# Antibody Fv design against the molybdopterin synthase sulfur carrier subunit

The target is the molybdopterin synthase sulfur carrier subunit: MHVVVKLFAQYREGRFKVEERNYAIGTTAQMVIDLLELESVSPLGVLMVNNKHVEPSYCLQEGDVIALFPKVGGG

The starting Fv, with each chain numbered sequentially: VH: EVQLVQSGGGLVQPGRSLRLSCTASGFTSSNDAYSWVRQAPGKGLEWVGFIVSKTNGGTTEYAASVKGRFTISRDDSKSIAYLQMNSLKTEDTAVYYCTRDEKGLDYWGQGTLVTVSS VL: DVVMTQSPLSLPVTPGEPASISCRSSQSFVYSYGYSELDWYLQKPGQSPQLLIYLVSERVSGVPDRFSGSGSGTDFTLKISRVEAEDVGVYYCMQETLSSIITFGPGTKVDIK

The two are predicted to dock like this:
Amino acid sequence: MHVVVKLFAQYREGRFKVEERNYAIGTTAQMVIDLLELESVSPLGVLMVNNKHVEPSYCLQEGDVIALFPKVGGG
Amino acid sequence: EVQLVQSGGGLVQPGRSLRLSCTASGFTSSNDAYSWVRQAPGKGLEWVGFIVSKTNGGTTEYAASVKGRFTISRDDSKSIAYLQMNSLKTEDTAVYYCTRDEKGLDYWGQGTLVTVSS
Amino acid sequence: DVVMTQSPLSLPVTPGEPASISCRSSQSFVYSYGYSELDWYLQKPGQSPQLLIYLVSERVSGVPDRFSGSGSGTDFTLKISRVEAEDVGVYYCMQETLSSIITFGPGTKVDIK
């Protein structure tokens, strides 16, 4: 299952700006957050898929674009 | 320390082509993105486009004003980013900056002047 | 496409006084928490631009704490609590969209009066 992952602000440090990733069918948005270890950097602020806010339990679909922002004022 | 050193500017006639170069040092090139930003004389900043590292898929995006005419590329073995500008117009006259594109545009080159005039 | 506006476009200041620059985006990323990817840049006379603030309010290392950013939705503000002579230049806000398009505001020229 192919997904485009977009990171913002300090989530990009040592990672990437935009990356195409291949995830197993059944992968949720929370699993992506965990795999990238984002919350060890800063608390999550915004989670969006295809320009719409979703819950962390959202199950990713083929061709989805997930965008992940750290919490404003976390620093 | 990240440094960006630019070259390749000059005077060209409309309809012609020019390639700008941006040499980076201090990047971990496999993970870093470059953006290009331009500034027409006496005007503000206008984003041109970006490229991500080849390891991350080599994805590019462009501003509408240049899409189809400009191409961003990179050679990660040399730590160089390129801006290929084709079908140049007088409104493309500007100082062109390359930048590191990460938590923002956090490192900027010195700028390269491109003048498109008959 | 996002359109960014700034107010004022020209800001004469007296050293030691506060200054405030507004930035407005035609498009918001606002959800329950009001987050946006918005940066502030300073271009001093004759220099390349430099990043001051990213993600609305995060100061880059080495930027003095007299600079602060705030805002949410479509409305953002850069404040300088006490302007110094070295703060002269043009200030740009910038927004990066979810489609990875970057748009700058028109700039605010800060000068000593």
């Amino acid at each position: 299952m192919h997904v485009v992952v977009k990171l913002f602000a300090q989530y990009r440090e040592g990672r990437f700006k935009v990356e195409e990733r291949n995830y197993a069918i059944g992968t949720t948005a929370q699993m992506v957050i965990d795999l990238l270890e984002l919350e060890s950097v800063s608390p999550l602020g915004v989670l969006m898929v295809n320009n719409k806010h979703v819950e962390p339990s959202y199950c990713l679909q083929e061709g989805d674009v997930i965008a992940l922002f750290p919490k404003v004022g976390g620093g | 320390e990240v440094q960006l050193v630019q070259s390749g500017g000059g005077l060209v006639q409309p309809g012609r082509s020019l390639r700008l170069s941006c040499t980076a040092s201090g990047f971990t090139s496999s993970n870093d993105a470059y953006s290009w930003v331009r500034q027409a004389p006496g005007k503000g900043l206008e984003w041109v486009g970006f490229i991500v590292s080849k390891t991350n898929g080599g994805t590019t995006e462009y501003a509408a004003s240049v899409k189809g005419r400009f191409t961003i590329s990179r050679d990660d073995s040399k730590s160089i980013a390129y801006l290929q500008m084709n079908s140049l117009k007088t409104e493309d006259t500007a100082v062109y900056y390359c930048t590191r594109d990460e938590k923002g545009l956090d490192y900027w080159g010195q700028g390269t002047l491109v003048t498109v005039s008959s | 496409d996002v359109v960014m506006t700034q107010s004022p476009l020209s800001l004469p200041v007296t050293p030691g006084e506060p200054a405030s620059i507004s930035c407005r985006s035609s498009q918001s990323f606002v959800y329950s928490y009001g987050y946006s990817e918005l940066d502030w840049y300073l271009q001093k006379p004759g220099q390349s631009p430099q990043l001051l603030i990213y993600l609305v309010s995060e100061r880059v290392s080495g930027v003095p704490d007299r600079f602060s950013g705030s805002g949410s939705g479509t409305d953002f503000t850069l404040k300088i609590s006490r302007v110094e002579a070295e703060d002269v230049g043009v200030y740009y806000c910038m927004q990066e969209t979810l489609s990875s398009i970057i748009t700058f505001g028109p700039g605010t020229k800060v000068d000593i009066k």

Every structure and binding outcome described here is a computational prediction, not a measurement.

## The heavy CDR3 tip and light CDR2

In the heavy K103R variant, predicted recognition of the target is intact. Like lysine, arginine rests against target A9 and forms a salt bridge with E13. It also packs against E13, with no evident benefit, so the starting design remains the baseline.

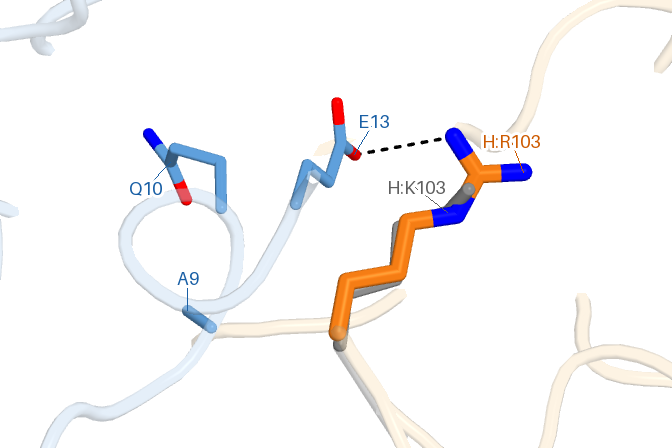
Heavy K103R beside target A9, Q10 and E13, with the old side chain gray, the new one orange and target residues blue. Here and below, any dashes link polar atoms that lie close in one sampled model; the discussion ignores those that don't recur across predictions.

With light L55E, the binder is predicted to bind much more weakly than the baseline. The leucine sits against target A9, P70 and V72, whereas the glutamate variant has no reliable binding pose. This nonpolar patch probably offers nothing to offset the cost of burying a charge.

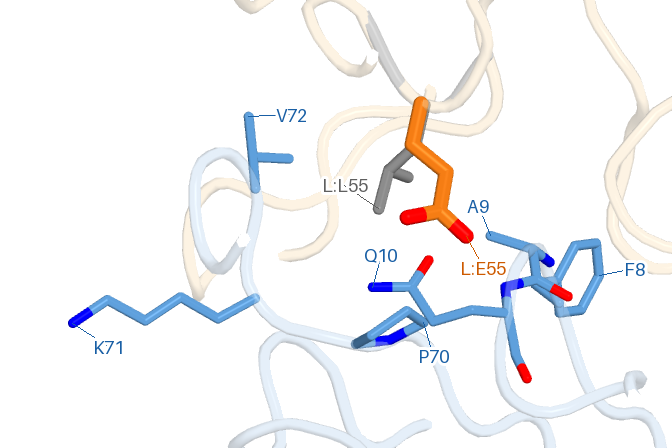
Light L55E overlaid on the baseline pose, with target F8, A9, Q10, P70, K71 and V72.

## Light CDR3 and the surroundings of target K17

Swap in light T97G and the modelled binder ends up far weaker. The threonine only grazes target F8, so contacts do not explain why the complex becomes uncertain. Glycine may loosen a loop whose neighboring residues bind the target.

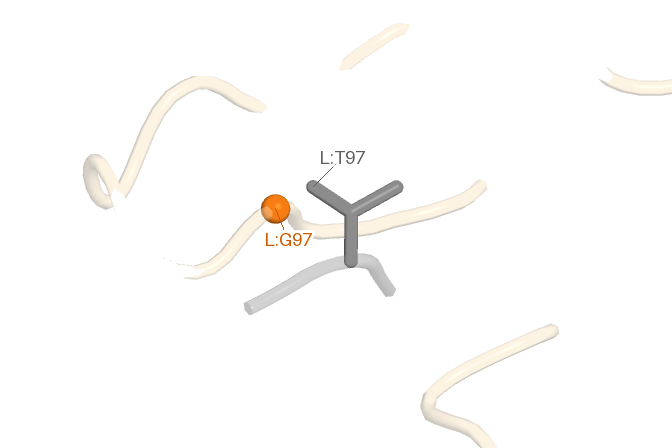
Light T97G, with no target residue near enough to draw.

In the heavy A33D variant, predicted recognition is much poorer. The alanine lies against target K17, and no dependable pose emerges with aspartate. An acid beside a lysine looks attractive, but heavy D101 and light E96 already pair with K17. Another carboxylate may crowd the site and repel them.

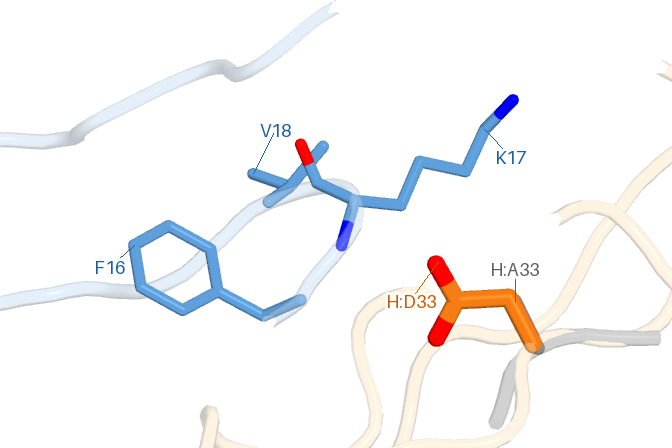
Heavy A33D overlaid on the baseline pose, with target F16, K17 and V18.

The light E96R variant is expected to bind far more weakly than the baseline. The glutamate packs against target F8 and forms salt bridges with R12 and K17. Arginine would put a positive charge beside those basic residues, a likely reason the model cannot place this variant convincingly.

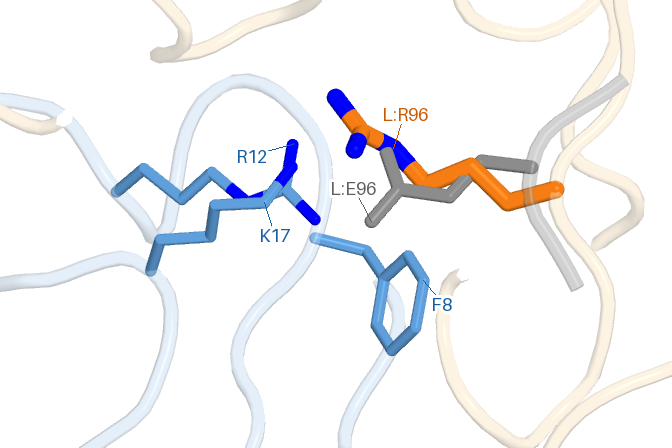
Light E96R overlaid on the baseline pose, with target F8, R12 and K17.

Swap in light T97I and predicted binding again falls sharply, leaving no trustworthy pose. Isoleucine retains threonine's branching but adds bulk and lacks the hydroxyl. Since glycine also fares badly, threonine's size or hydrogen bonding may matter more to the loop's shape than its faint contact with target F8 suggests.

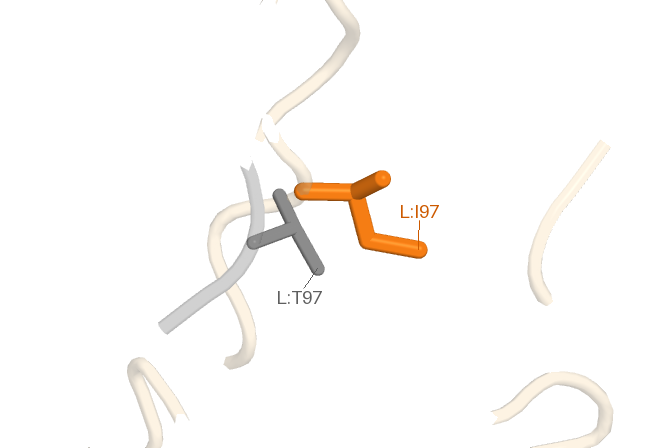
Light T97I, with no target residue near enough to draw.

## The light CDR1 and CDR2 surface

In the light Y54L variant, predicted recognition is poorer. Both side chains at this framework position touch target A9, but contacts shift elsewhere. Heavy E102 moves away from the like-charged target E13 and gains a hydrogen bond to the G14 backbone. Meanwhile, heavy K103 loses its packing on target A9, and light S100 loses its hydrogen bond to target K6. The tyrosine ring may help position the wider interface.

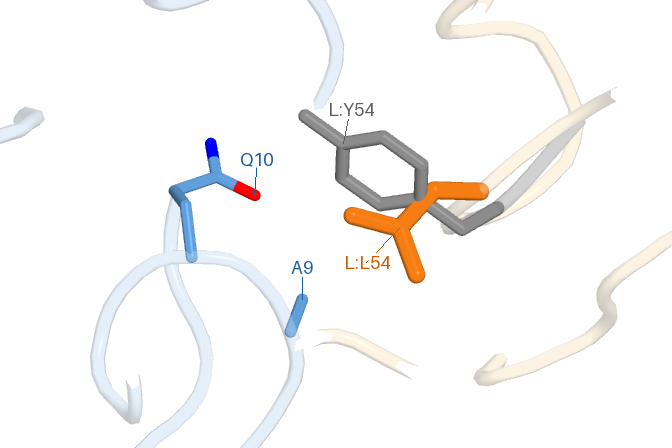
Light Y54L beside target A9 and Q10.

With light Y31R and light V56A together, computed binding is far weaker than the baseline's. The tyrosine packs against target M48 and the valine brushes V72, while the variant has no credible pose. Adding charge beside methionine or trimming the valine could each be costly, and their effects cannot be separated.

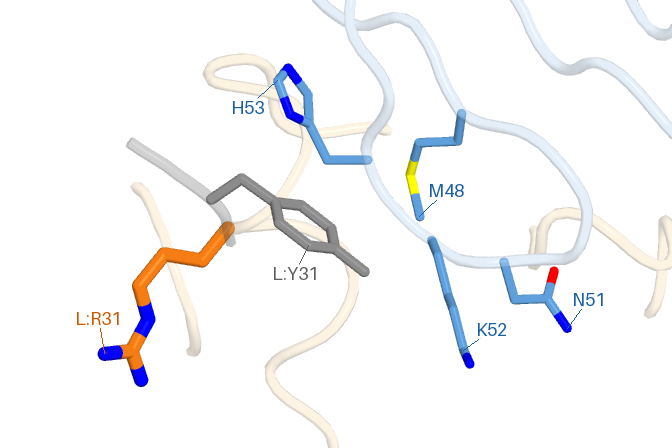
Light Y31R from the paired variant, overlaid on the baseline pose with target M48, N51, K52 and H53.

Swap in heavy V52L and light L55P, and the predicted binder ends up much weaker, with its placement unresolved. Heavy V52 only skims target K17 and V18, while light L55 covers A9, P70 and V72. Proline could sacrifice that cover and distort the loop, though the larger heavy-chain residue may also contribute.

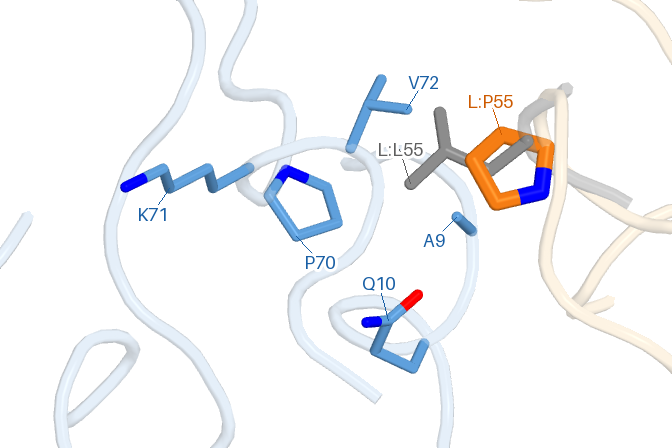
Light L55P from the paired variant, overlaid on the baseline pose with target A9, Q10, P70, K71 and V72.

## Around target F8 and F69

In the light L98V variant, predicted recognition is better. The backbone hydrogen bond to target K6 survives, as does packing against N51 and F69. Valine gives up leucine's contacts with F8 and M48 and reaches A67. The shorter side chain may let the loop sit more comfortably on the target's strands. This variant becomes the baseline.

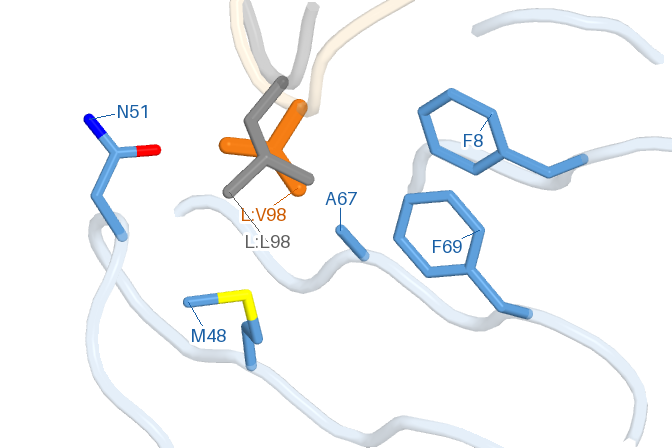
Light L98V among target F8, M48, N51, A67 and F69.

With light Y35F and light E37T, the binder is predicted to bind more strongly than that baseline. Phenylalanine keeps tyrosine's packing on target V46 and F69 but leaves V72. In the baseline, light E37 packs against target A9, hydrogen-bonds to its backbone and forms a salt bridge with R12. Threonine instead packs against F8 and F69, and light Y54 gains contact with target Q10.

A less polar surface appears to suit this aromatic patch, even at the price of a salt bridge. Neither replacement can take individual credit, and both carry forward.

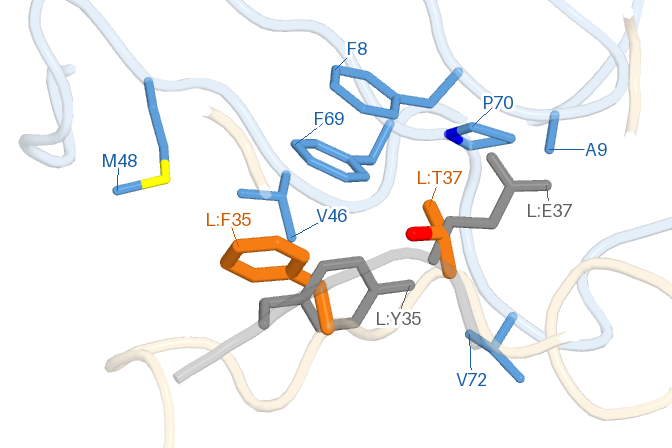
Light Y35F and E37T with target F8, A9, V46, M48, F69, P70 and V72.

## The light framework and the K6–V18 surface

Swap in light Y54T and the modelled binder ends up far weaker. Tyrosine lies against target Q10, while threonine makes no consistent contact. Heavy V52 and T59 gain packing on target V18, but heavy A33 loses contact with K17, heavy D101 loses its salt bridge to R12, and heavy E102 stops packing on R12. As with leucine, a smaller residue here seems to unsettle the neighboring heavy chain.

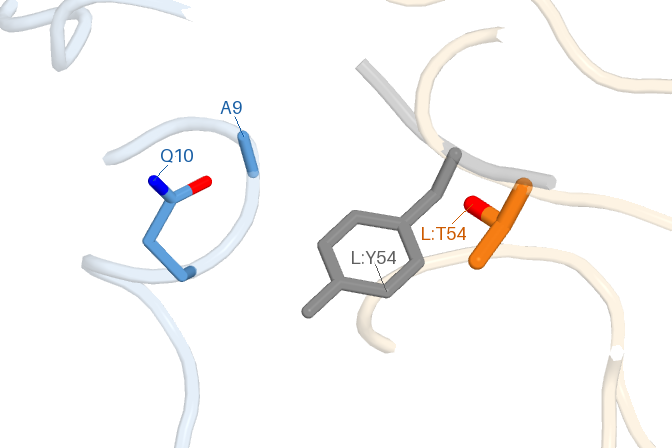
Light Y54T near target A9 and Q10.

In the light S100L variant, predicted recognition is better. Serine offers a hydrogen bond to target K6, whereas leucine packs against K6, F8, K17 and V18. Heavy T59 also comes into contact with target V18. Lysines have long nonpolar stems, so leucine plausibly fills a hydrophobic space despite the nearby charges. This replacement joins the baseline.

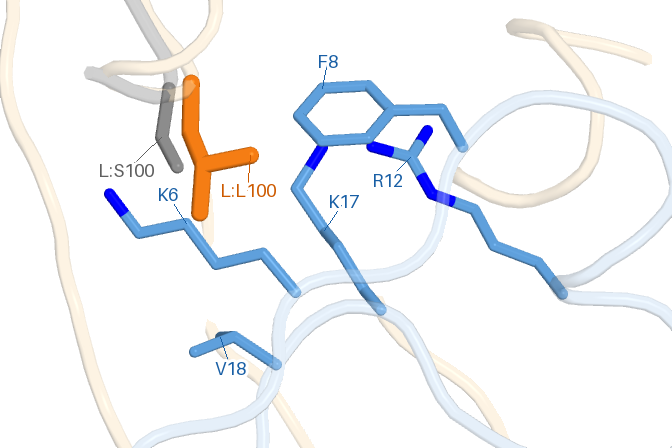
Light S100L among target K6, F8, R12, K17 and V18.

## The edges of the interface

Evaluated on this baseline, heavy K103R is predicted to bind about as strongly as the lysine version. Packing on target A9 and the salt bridge to E13 persist, and heavy N56 gains contact with target F16. Either basic residue appears adequate, and lysine stays.

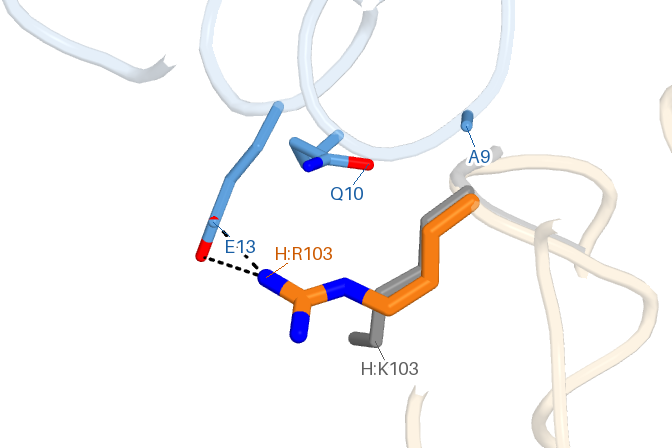
Heavy K103R beside target A9, Q10 and E13.

Swap in light S36I and predicted binding ends up much like the baseline's. Serine only brushes target F69, and isoleucine finds no lasting contact, although light F35 now reaches target V72. The added bulk apparently has little to pack against and is not retained.

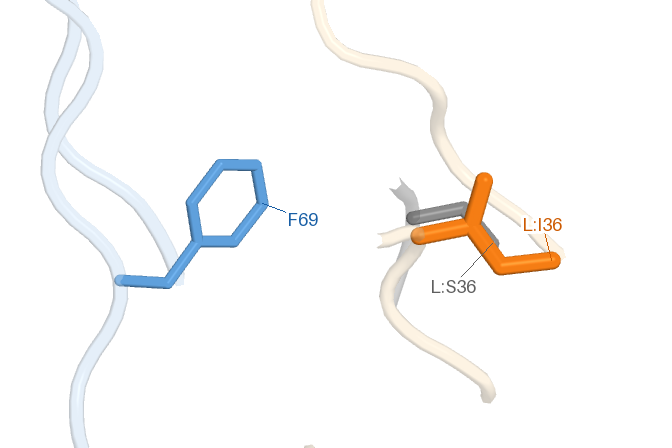
Light S36I near target F69.

In the heavy T55S variant, predicted recognition is intact. Both residues make only glancing contact with target E19, so the methyl group seems dispensable. The baseline keeps threonine.

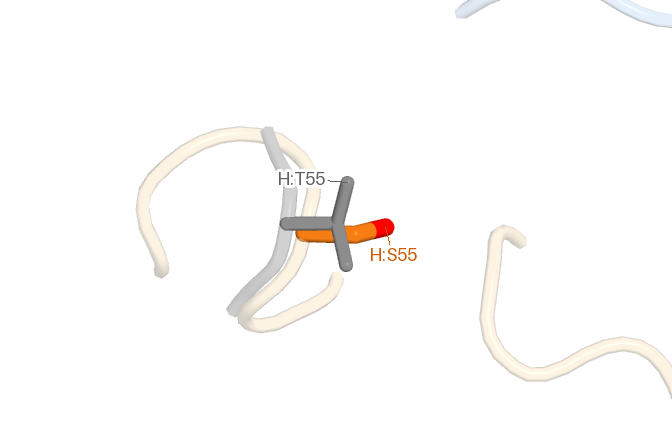
Heavy T55S, with no target residue near enough to draw.

## What this target wants from a binder

The best design carries light Y35F, E37T, L98V and S100L. It has a confidently modelled interface and is predicted to bind far better than the starting Fv.

Its sequence is: VH: EVQLVQSGGGLVQPGRSLRLSCTASGFTSSNDAYSWVRQAPGKGLEWVGFIVSKTNGGTTEYAASVKGRFTISRDDSKSIAYLQMNSLKTEDTAVYYCTRDEKGLDYWGQGTLVTVSS VL: DVVMTQSPLSLPVTPGEPASISCRSSQSFVYSYGFSTLDWYLQKPGQSPQLLIYLVSERVSGVPDRFSGSGSGTDFTLKISRVEAEDVGVYYCMQETVSLIITFGPGTKVDIK

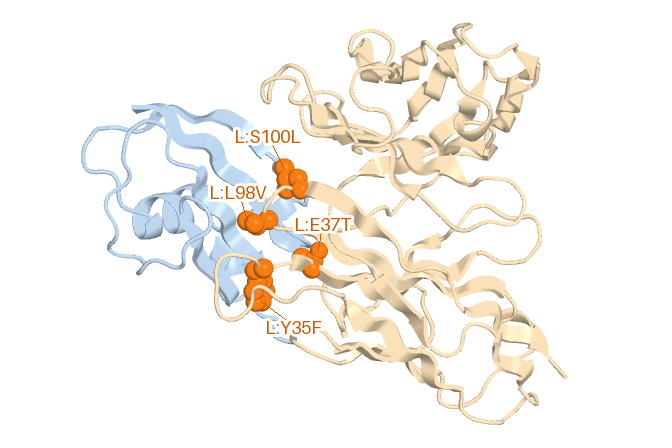
The whole final complex, with the target pale blue, the binder pale orange and side chains that differ from the start as orange spheres.

The predictions favor well-fitted, uncharged side chains over target F8, V46, M48 and F69. Light F35 and T37, supported only as a pair, cover this surface alongside a compact light V98, whose backbone bonds to target K6. Light position 100 favors leucine over serine, extending the packing to target K17 and V18. Light L55 provides nonpolar cover for target A9, P70 and V72, and light position 54 favors tyrosine against target A9 and Q10.

Charge is favored where it has a clear partner. Light E96 and heavy D101 pair with target R12 and K17, while either lysine or arginine at heavy 103 meets target E13. Heavy A33, F50 and V52 pack around target K17.

The predictions argue against reversing the charge of light E96, introducing acids at heavy 33 or light 55, and shrinking light Y54. Light T97 is best preserved despite its minimal contact, whereas light 36 and heavy 55 tolerate the replacements tried without a predicted gain.